# A minibinder for an AsnC/Lrp ligand-binding domain

A phenylalanine in a loop beside a β-sheet is the landmark of this site on the target, a transcription regulator AsnC/Lrp ligand binding domain-containing protein. The binder is a 73-residue miniprotein.

Target sequence, possibly one domain of the protein: MAEAYVLVNCELGAEDEIIAGLKQIEHVKEVHGTFGAYDIIAKVEAESADKLREAITWKIRKMDKIRSTLTLTVVEGQGE

Starting binder: RDPVKVMMRRMGMRPERAAVESDDHDPNGLGYVVTRRVGKRITEWVLVFNKRTNIVLLAPVEPGAVFRRIRLQ

This is the structural model for those sequences.
Amino acid sequence: MAEAYVLVNCELGAEDEIIAGLKQIEHVKEVHGTFGAYDIIAKVEAESADKLREAITWKIRKMDKIRSTLTLTVVEGQGE
Amino acid sequence: RDPVKVMMRRMGMRPERAAVESDDHDPNGLGYVVTRRVGKRITEWVLVFNKRTNIVLLAPVEPGAVFRRIRLQ
């Protein structure tokens, strides 16, 4: 399983629309409205890194009214 | 020294799931997914650190979370 957290900034007033759209995407497991630097956190899970990237690139980033995204891909054994 | 890791330790956070990538093409940005244990509860947090500004943005992964802005140093 591959996991990522996508931090989303959207156009003013579009948060509910984008949250609803994200919840329709199969690989999106959690969607949370947030405040401050980002408007939404989406947790994305897929069978593989390739499927994870496909969902993020082609399904999430294609949504209207998204101003920017930042993707945090989960990796094991992060360095010290 | 790594000041972001010092801050994580002081806040009781463990960087067990570190994510390293930015889609915004900012080469100074680093991302982490960390856990914080309070009793038997474990909460996931997202953390974004900008090396140029020394600013950390962090929030718990939960509804209504508020991103905190912390300037290191």
């Amino acid at each position: 399983m591959a996991e990522a957290y996508v931090l989303v900034n959207c156009e003013l007033g579009a948060e509910d629309e984008i949250i609803a759209g994200l919840k329709q995407i199969e690989h999106v497991k959690e969607v949370h409205g947030t405040f401050g630097a980002y408007d939404i956190i989406a947790k994305v899970e897929a069978e593989s890194a390739d499927k994870l990237r496909e969902a993020i690139t082609w399904k999430i980033r294609k949504m209207d009214k998204i101003r920017s995204t930042l993707t945090l891909t989960v990796v094991e054994g992060q360095g010290e | 020294r790594d000041p972001v890791k010092v801050m994580m330790r002081r806040m009781g956070m463990r960087p067990e799931r570190a994510a390293v990538e930015s889609d915004d093409h900012d080469p100074n940005g680093l991302g982490y997914v960390v856990t914080r244990r309070v009793g038997k509860r474990i909460t996931e947090w997202v953390l974004v650190f900008n090396k140029r500004t020394n600013i950390v943005l962090l929030a718990p992964v939960e509804p209504g979370a508020v991103f905190r802005r912390i300037r290191l140093q």

Every structure and binding outcome here comes from computation, with no experimental measurement behind it. Each round makes one or two swaps in the baseline, the best design so far, and is judged against it.

## The loop facing target Phe35

Round 1 makes E62T, and predicted affinity is about the same. In this binder loop, glutamate and threonine both just graze target His32, Gly33 and Thr34. Elsewhere, binder Arg17 is no longer near the like-charged target Lys43, without evident benefit. The baseline stands.

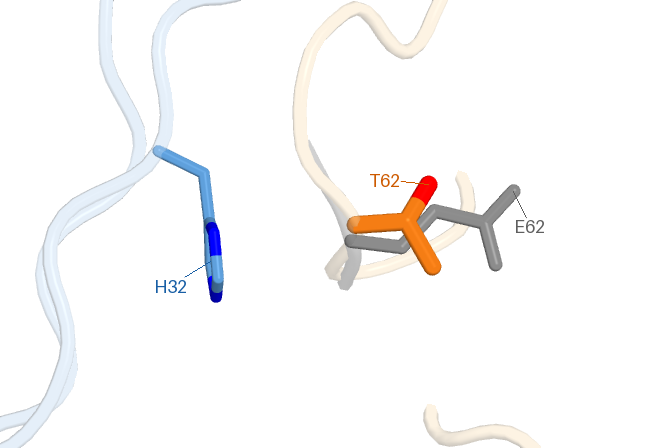
E62T beside target His32, with the old side chain gray, the new one orange and the target's residues blue. Here and below, any dashes link polar atoms that lie close in one sampled model; the text follows the consensus of the predictions, so the two can differ.

Round 2, F67I, ranks better and becomes the baseline. Binder Phe67 lies against target Leu7, Thr34, Ala37, Tyr38 and Ile41, with a backbone hydrogen bond to Phe35. Isoleucine gives up Leu7 and Ile41 but adds a backbone bond to Ala37, while binder Leu57 shifts from target Ala37 to Tyr38. Closer backbone pairing may outweigh the lost nonpolar contact.

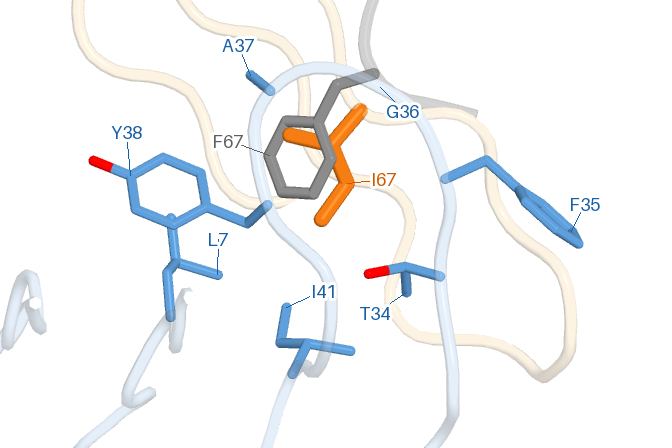
F67I among target Leu7, Ile41 and the loop from Thr34 to Tyr38.

V66I, in round 3, scores far below the baseline and is dropped. Both side chains at this loop position only brush target Phe35, and binder Val20 gains contact with target Val75. The contacts do not explain so large a loss.

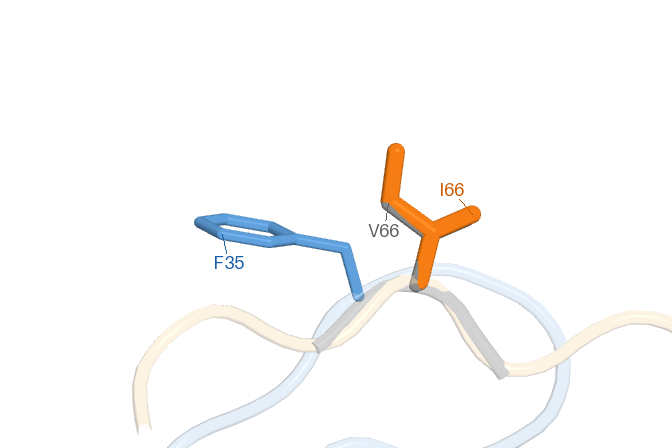
V66I next to target Phe35.

## The target's Thr71 strand and Phe35 loop

Round 4 combines E21R and R69I, and predicted affinity is much lower. In binder strand 1, Glu21 lightly contacts target Thr71 and Leu72, whereas arginine rests on Leu70. In strand 5, Ile69 settles against target Ala37, which Arg69 only skims. Reversing the charge at position 21 may be costly at a site that includes target Arg53 and Arg61, but the swaps are not tested separately. Neither is kept.

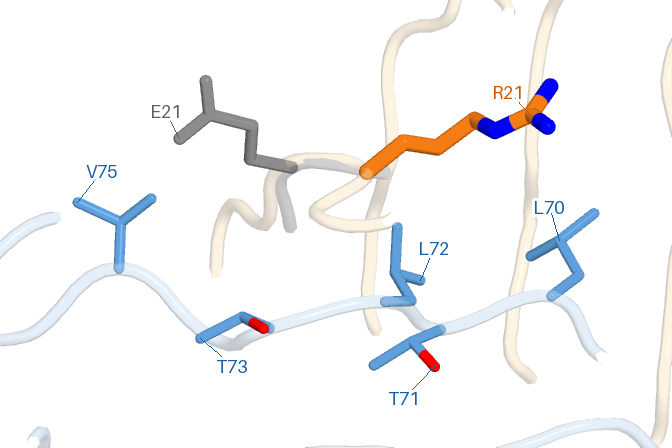
E21R along target Leu70 to Thr73, with Val75.

In round 5, I67W ranks about level with the baseline, so isoleucine stays. The larger ring reaches target Leu7, Phe35, Gly36 and Ile41 as well as Ala37 and Tyr38. Tryptophan also gains hydrogen bonds to Thr34 and the Tyr38 backbone, but loses the backbone bond to Ala37. Gains and losses may roughly cancel.

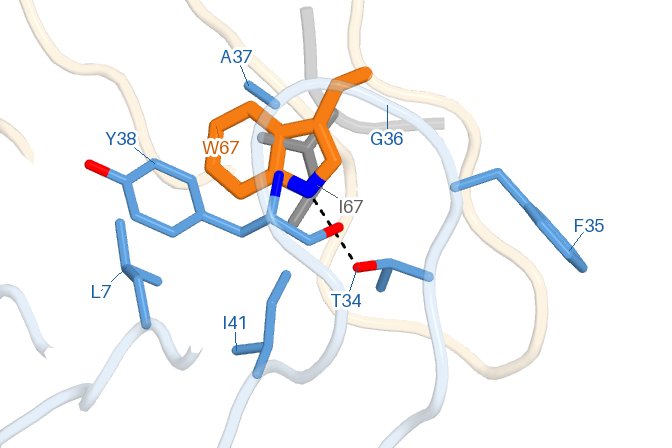
I67W with target Leu7, Ile41 and residues Thr34 to Tyr38.

Round 6 pairs V34A with I67W and is expected to enhance affinity, so both swaps enter the baseline. Binder Trp67 again spans the target loop, Leu7 and Ile41, hydrogen bonding to Thr34, and binder Val61 now meets target Ile41 too. Binder position 34, in strand 2, has no lasting target contact as either residue. Since tryptophan alone is neutral, alanine seems to help indirectly, perhaps by changing how the binder settles. Whether it would help without tryptophan is untested.

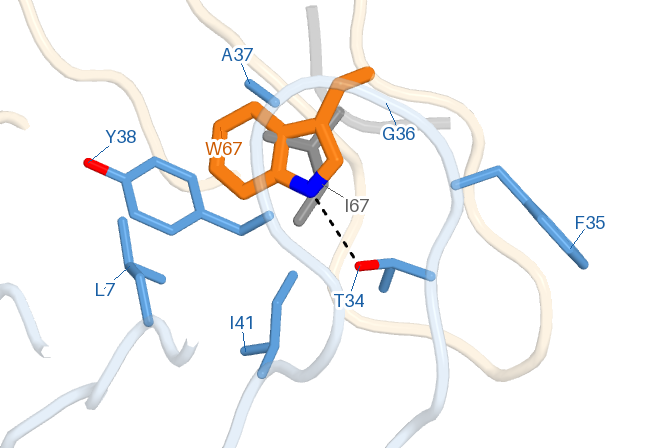
I67W, made alongside V34A, amid target Leu7, Thr34 to Tyr38 and Ile41.

E21Q and L47R together rank far worse in round 7 and are discarded. In the baseline, binder Glu21 pairs its backbone with target Thr71, and Leu47 in binder strand 3 grazes target Leu72. The variant cannot be placed reliably on the target, so there are no new contacts to interpret, and this round alone cannot assign the loss to either swap.

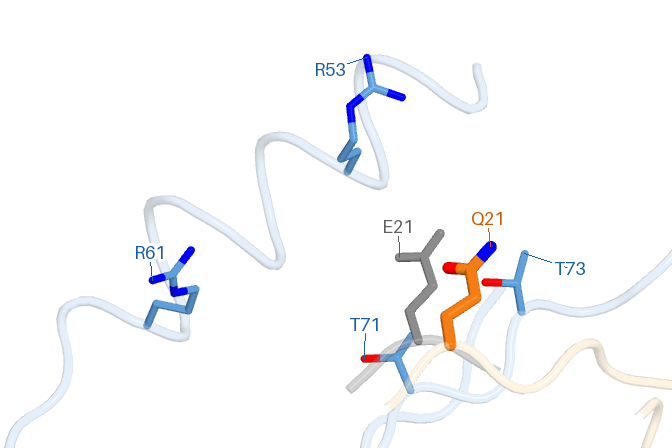
E21Q with target Arg53, Arg61, Thr71 and Thr73.

Round 8 brings P63L and W67F, which are expected to reduce affinity sharply. Binder Pro63 leans on target His32, and leucine replaces that contact with a hydrogen bond through its backbone. Binder Phe67 lacks tryptophan's bond to target Thr34 and its packing against Leu7, Phe35 and Gly36. A more flexible loop and a less filled pocket could both contribute. The baseline is unchanged.

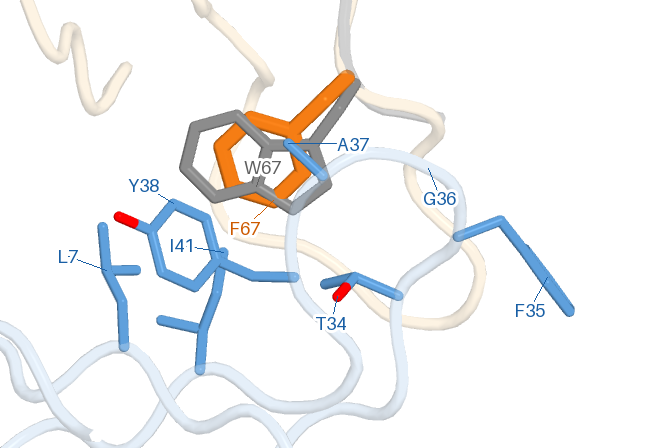
W67F facing target Leu7, Ile41 and the Thr34 to Tyr38 loop.

## The binder sheet over target Leu70 and Leu72

With Y32S in round 9, predicted affinity is lower, and tyrosine is retained. Binder Tyr32, in strand 2, has only marginal contact with target Leu72, and serine has none that persists. Binder Val46 also loses target Leu72, and binder Val61 loses target Ile41, suggesting that the ring helps position other interface residues.

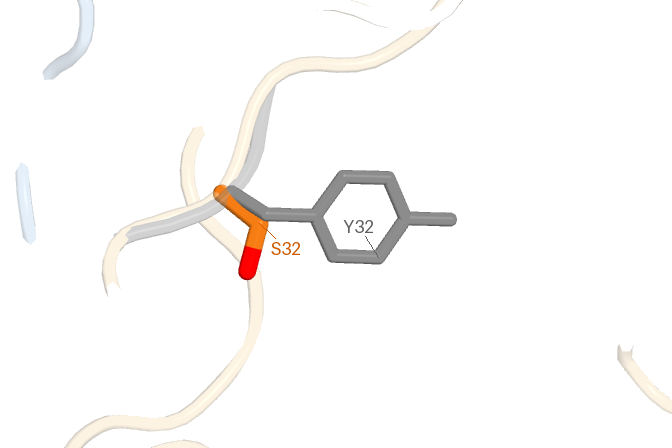
Y32S, with no target residue near enough to draw.

Round 10, Y32M with V33L, scores below the baseline and is set aside. Binder Leu33 contacts target Tyr5, as valine does, along with Val74, but Met32 makes no stable contact. Binder Val46 and Val61 lose the same partners as in round 9. That points toward removal of the tyrosine as the shared cause, although Leu33 may also contribute.

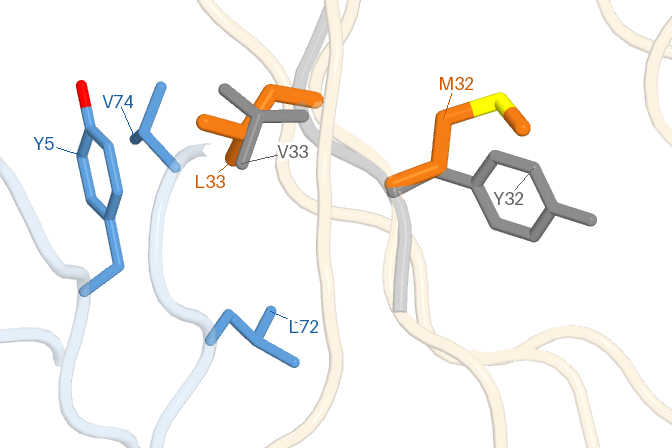
Y32M and V33L near target Tyr5, Leu72 and Val74.

L47R alone ranks far worse in round 11 and is not kept. Leucine is at the fringe of target Leu72, yet with arginine the prediction again finds no dependable binding arrangement. A charge at this hydrophobic strand position may disturb the binder's own fold. This swap could account for round 7, leaving the effect of E21Q unknown.

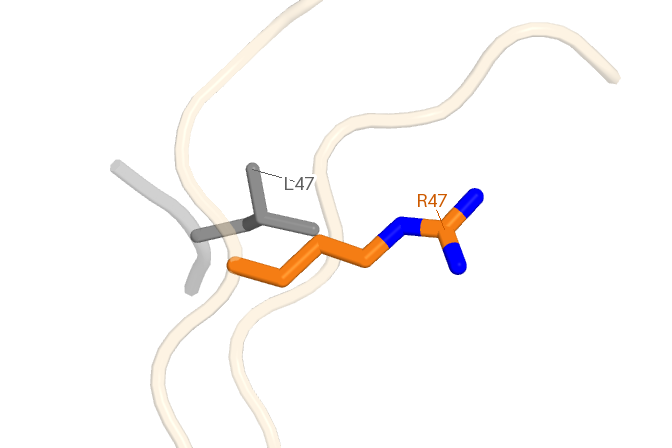
L47R, with no target residue within drawing range.

Round 12 makes G29L, and predicted affinity is higher, giving a new baseline. Glycine in binder strand 2 has no steady partner on the target, and leucine only brushes Leu70. Nearby, binder Asp23 gains contact with target Ser68 and Thr69, including a hydrogen bond to the Thr69 backbone. Leucine may therefore help mainly by seating the neighboring loop.

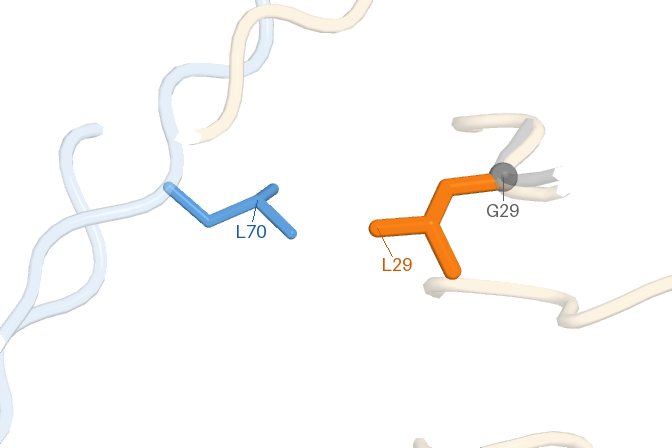
G29L beside target Leu70.

## Around target His32 and the C-terminal tail

E62G, in round 13, leaves predicted affinity essentially unchanged, and glutamate stays. Of its light contacts with target His32, Gly33 and Thr34, glycine retains only His32. The backbone bond between binder Gly64 and target Gly33 also disappears. As in round 1, the side chain at position 62 seems to matter little.

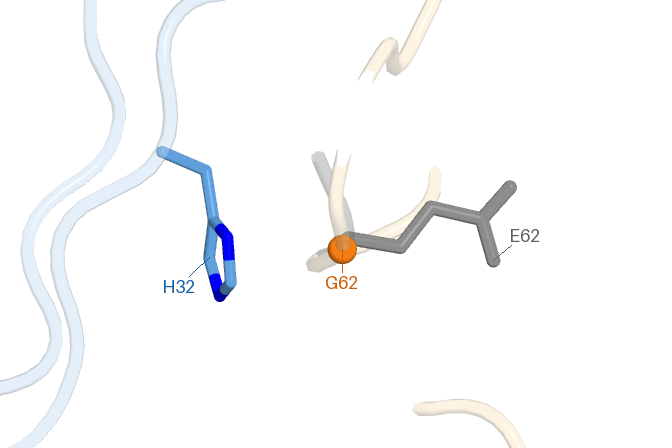
E62G near target His32.

Round 14, V61T, is expected to reduce affinity and is dropped. From its binder loop, Val61 bridges target Tyr5 and Ile41, while threonine holds only Tyr5. The two side chains are similar in shape, so the hydroxyl is plausibly a poorer match than a methyl for this largely nonpolar patch.

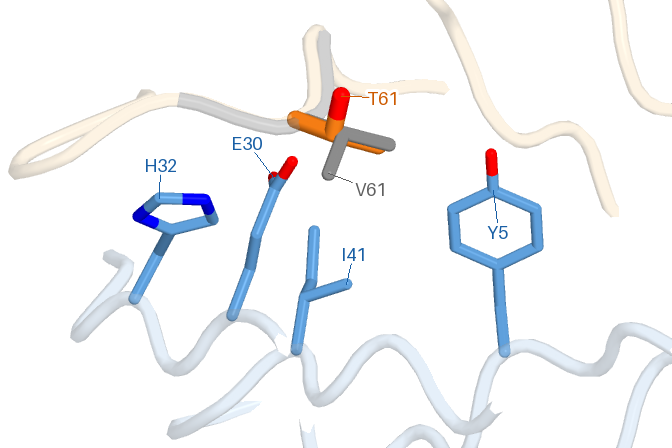
V61T among target Tyr5, Glu30, His32 and Ile41.

In round 15, E16T scores on a par with the baseline and is not adopted. Glu16, in binder strand 1, skims target Val74, Val75, Gly77 and Gly79. Threonine is just as loosely associated with Val75, Gln78 and Gly79, so neither appears to hold the tail.

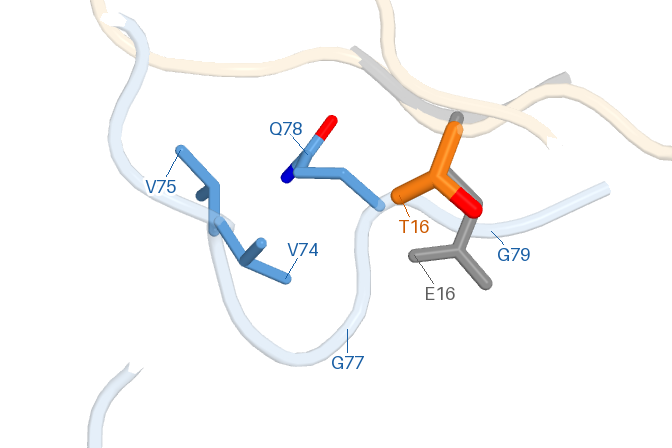
E16T by target Val74, Val75 and Gly77 to Gly79.

Round 16 joins E16N to V61Y and ranks worse, leaving the baseline in place. Binder Asn16 merely grazes target Gln78. Binder Tyr61 keeps target Tyr5 and Ile41 and adds Glu30, His32 and Lys43, with a hydrogen bond to Glu30. However, binder Ala65 loses target Thr34, and binder Ser22 loses target Leu70. The bulky ring may displace other parts of the interface, though its effect is not isolated from E16N.

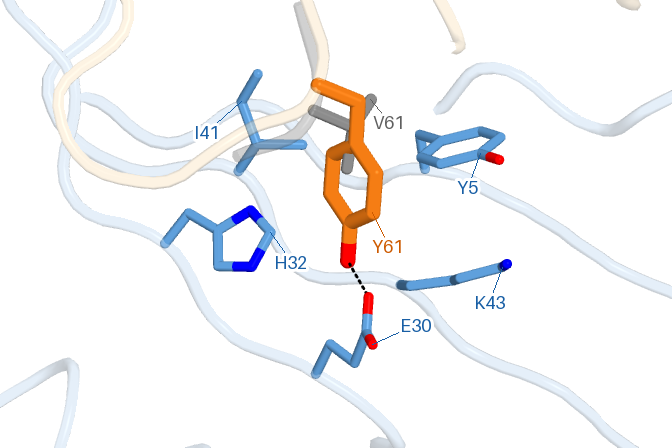
V61Y against target Tyr5, Glu30, His32, Ile41 and Lys43.

## The whole interface

The best design is that of round 12. It differs from the start by G29L, V34A and F67W, ranks far better, and has a confidently predicted interface.

Final binder: RDPVKVMMRRMGMRPERAAVESDDHDPNLLGYVATRRVGKRITEWVLVFNKRTNIVLLAPVEPGAVWRRIRLQ

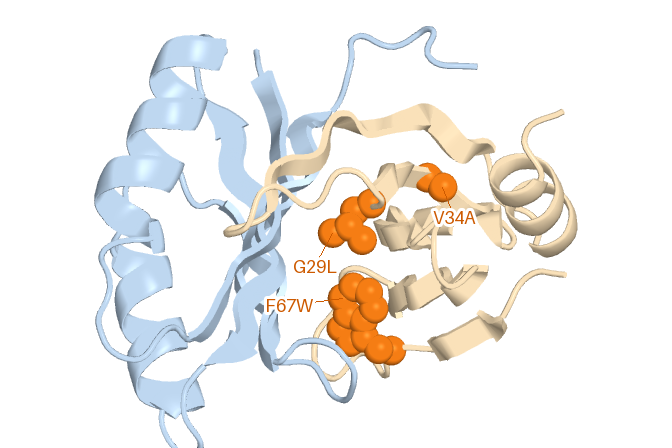
The final complex, with the target pale blue, the binder pale orange and the side chains changed by G29L, V34A and F67W as orange spheres.

The predictions favor backbone pairing in two regions: binder Ala19 and Glu21 along target Thr73 and Thr71, and binder Gly64, Ala65 and Trp67 along target Gly33 and Phe35. Acidic side chains complement the target's basic ones, with binder Glu21 meeting Arg53 and Arg61, Asp23 meeting Arg61, and Glu44 meeting Lys43.

Across the target sheet, the favored design sets compact valines at binder positions 33, 46, 48 and 61 against the surface formed by Tyr5, Ile41, Leu70, Leu72 and Val74. Tryptophan suits position 67 when accompanied by Ala34, and leucine is preferred to glycine at 29. Binder positions 16 and 62 tolerate the single swaps tried.

The predictions disfavor threonine at 61, isoleucine at 66, arginine at 47 and loss of binder Tyr32. With less certainty, because the swaps come in pairs, they also argue against a bulky ring at 61 and a positive charge at 21.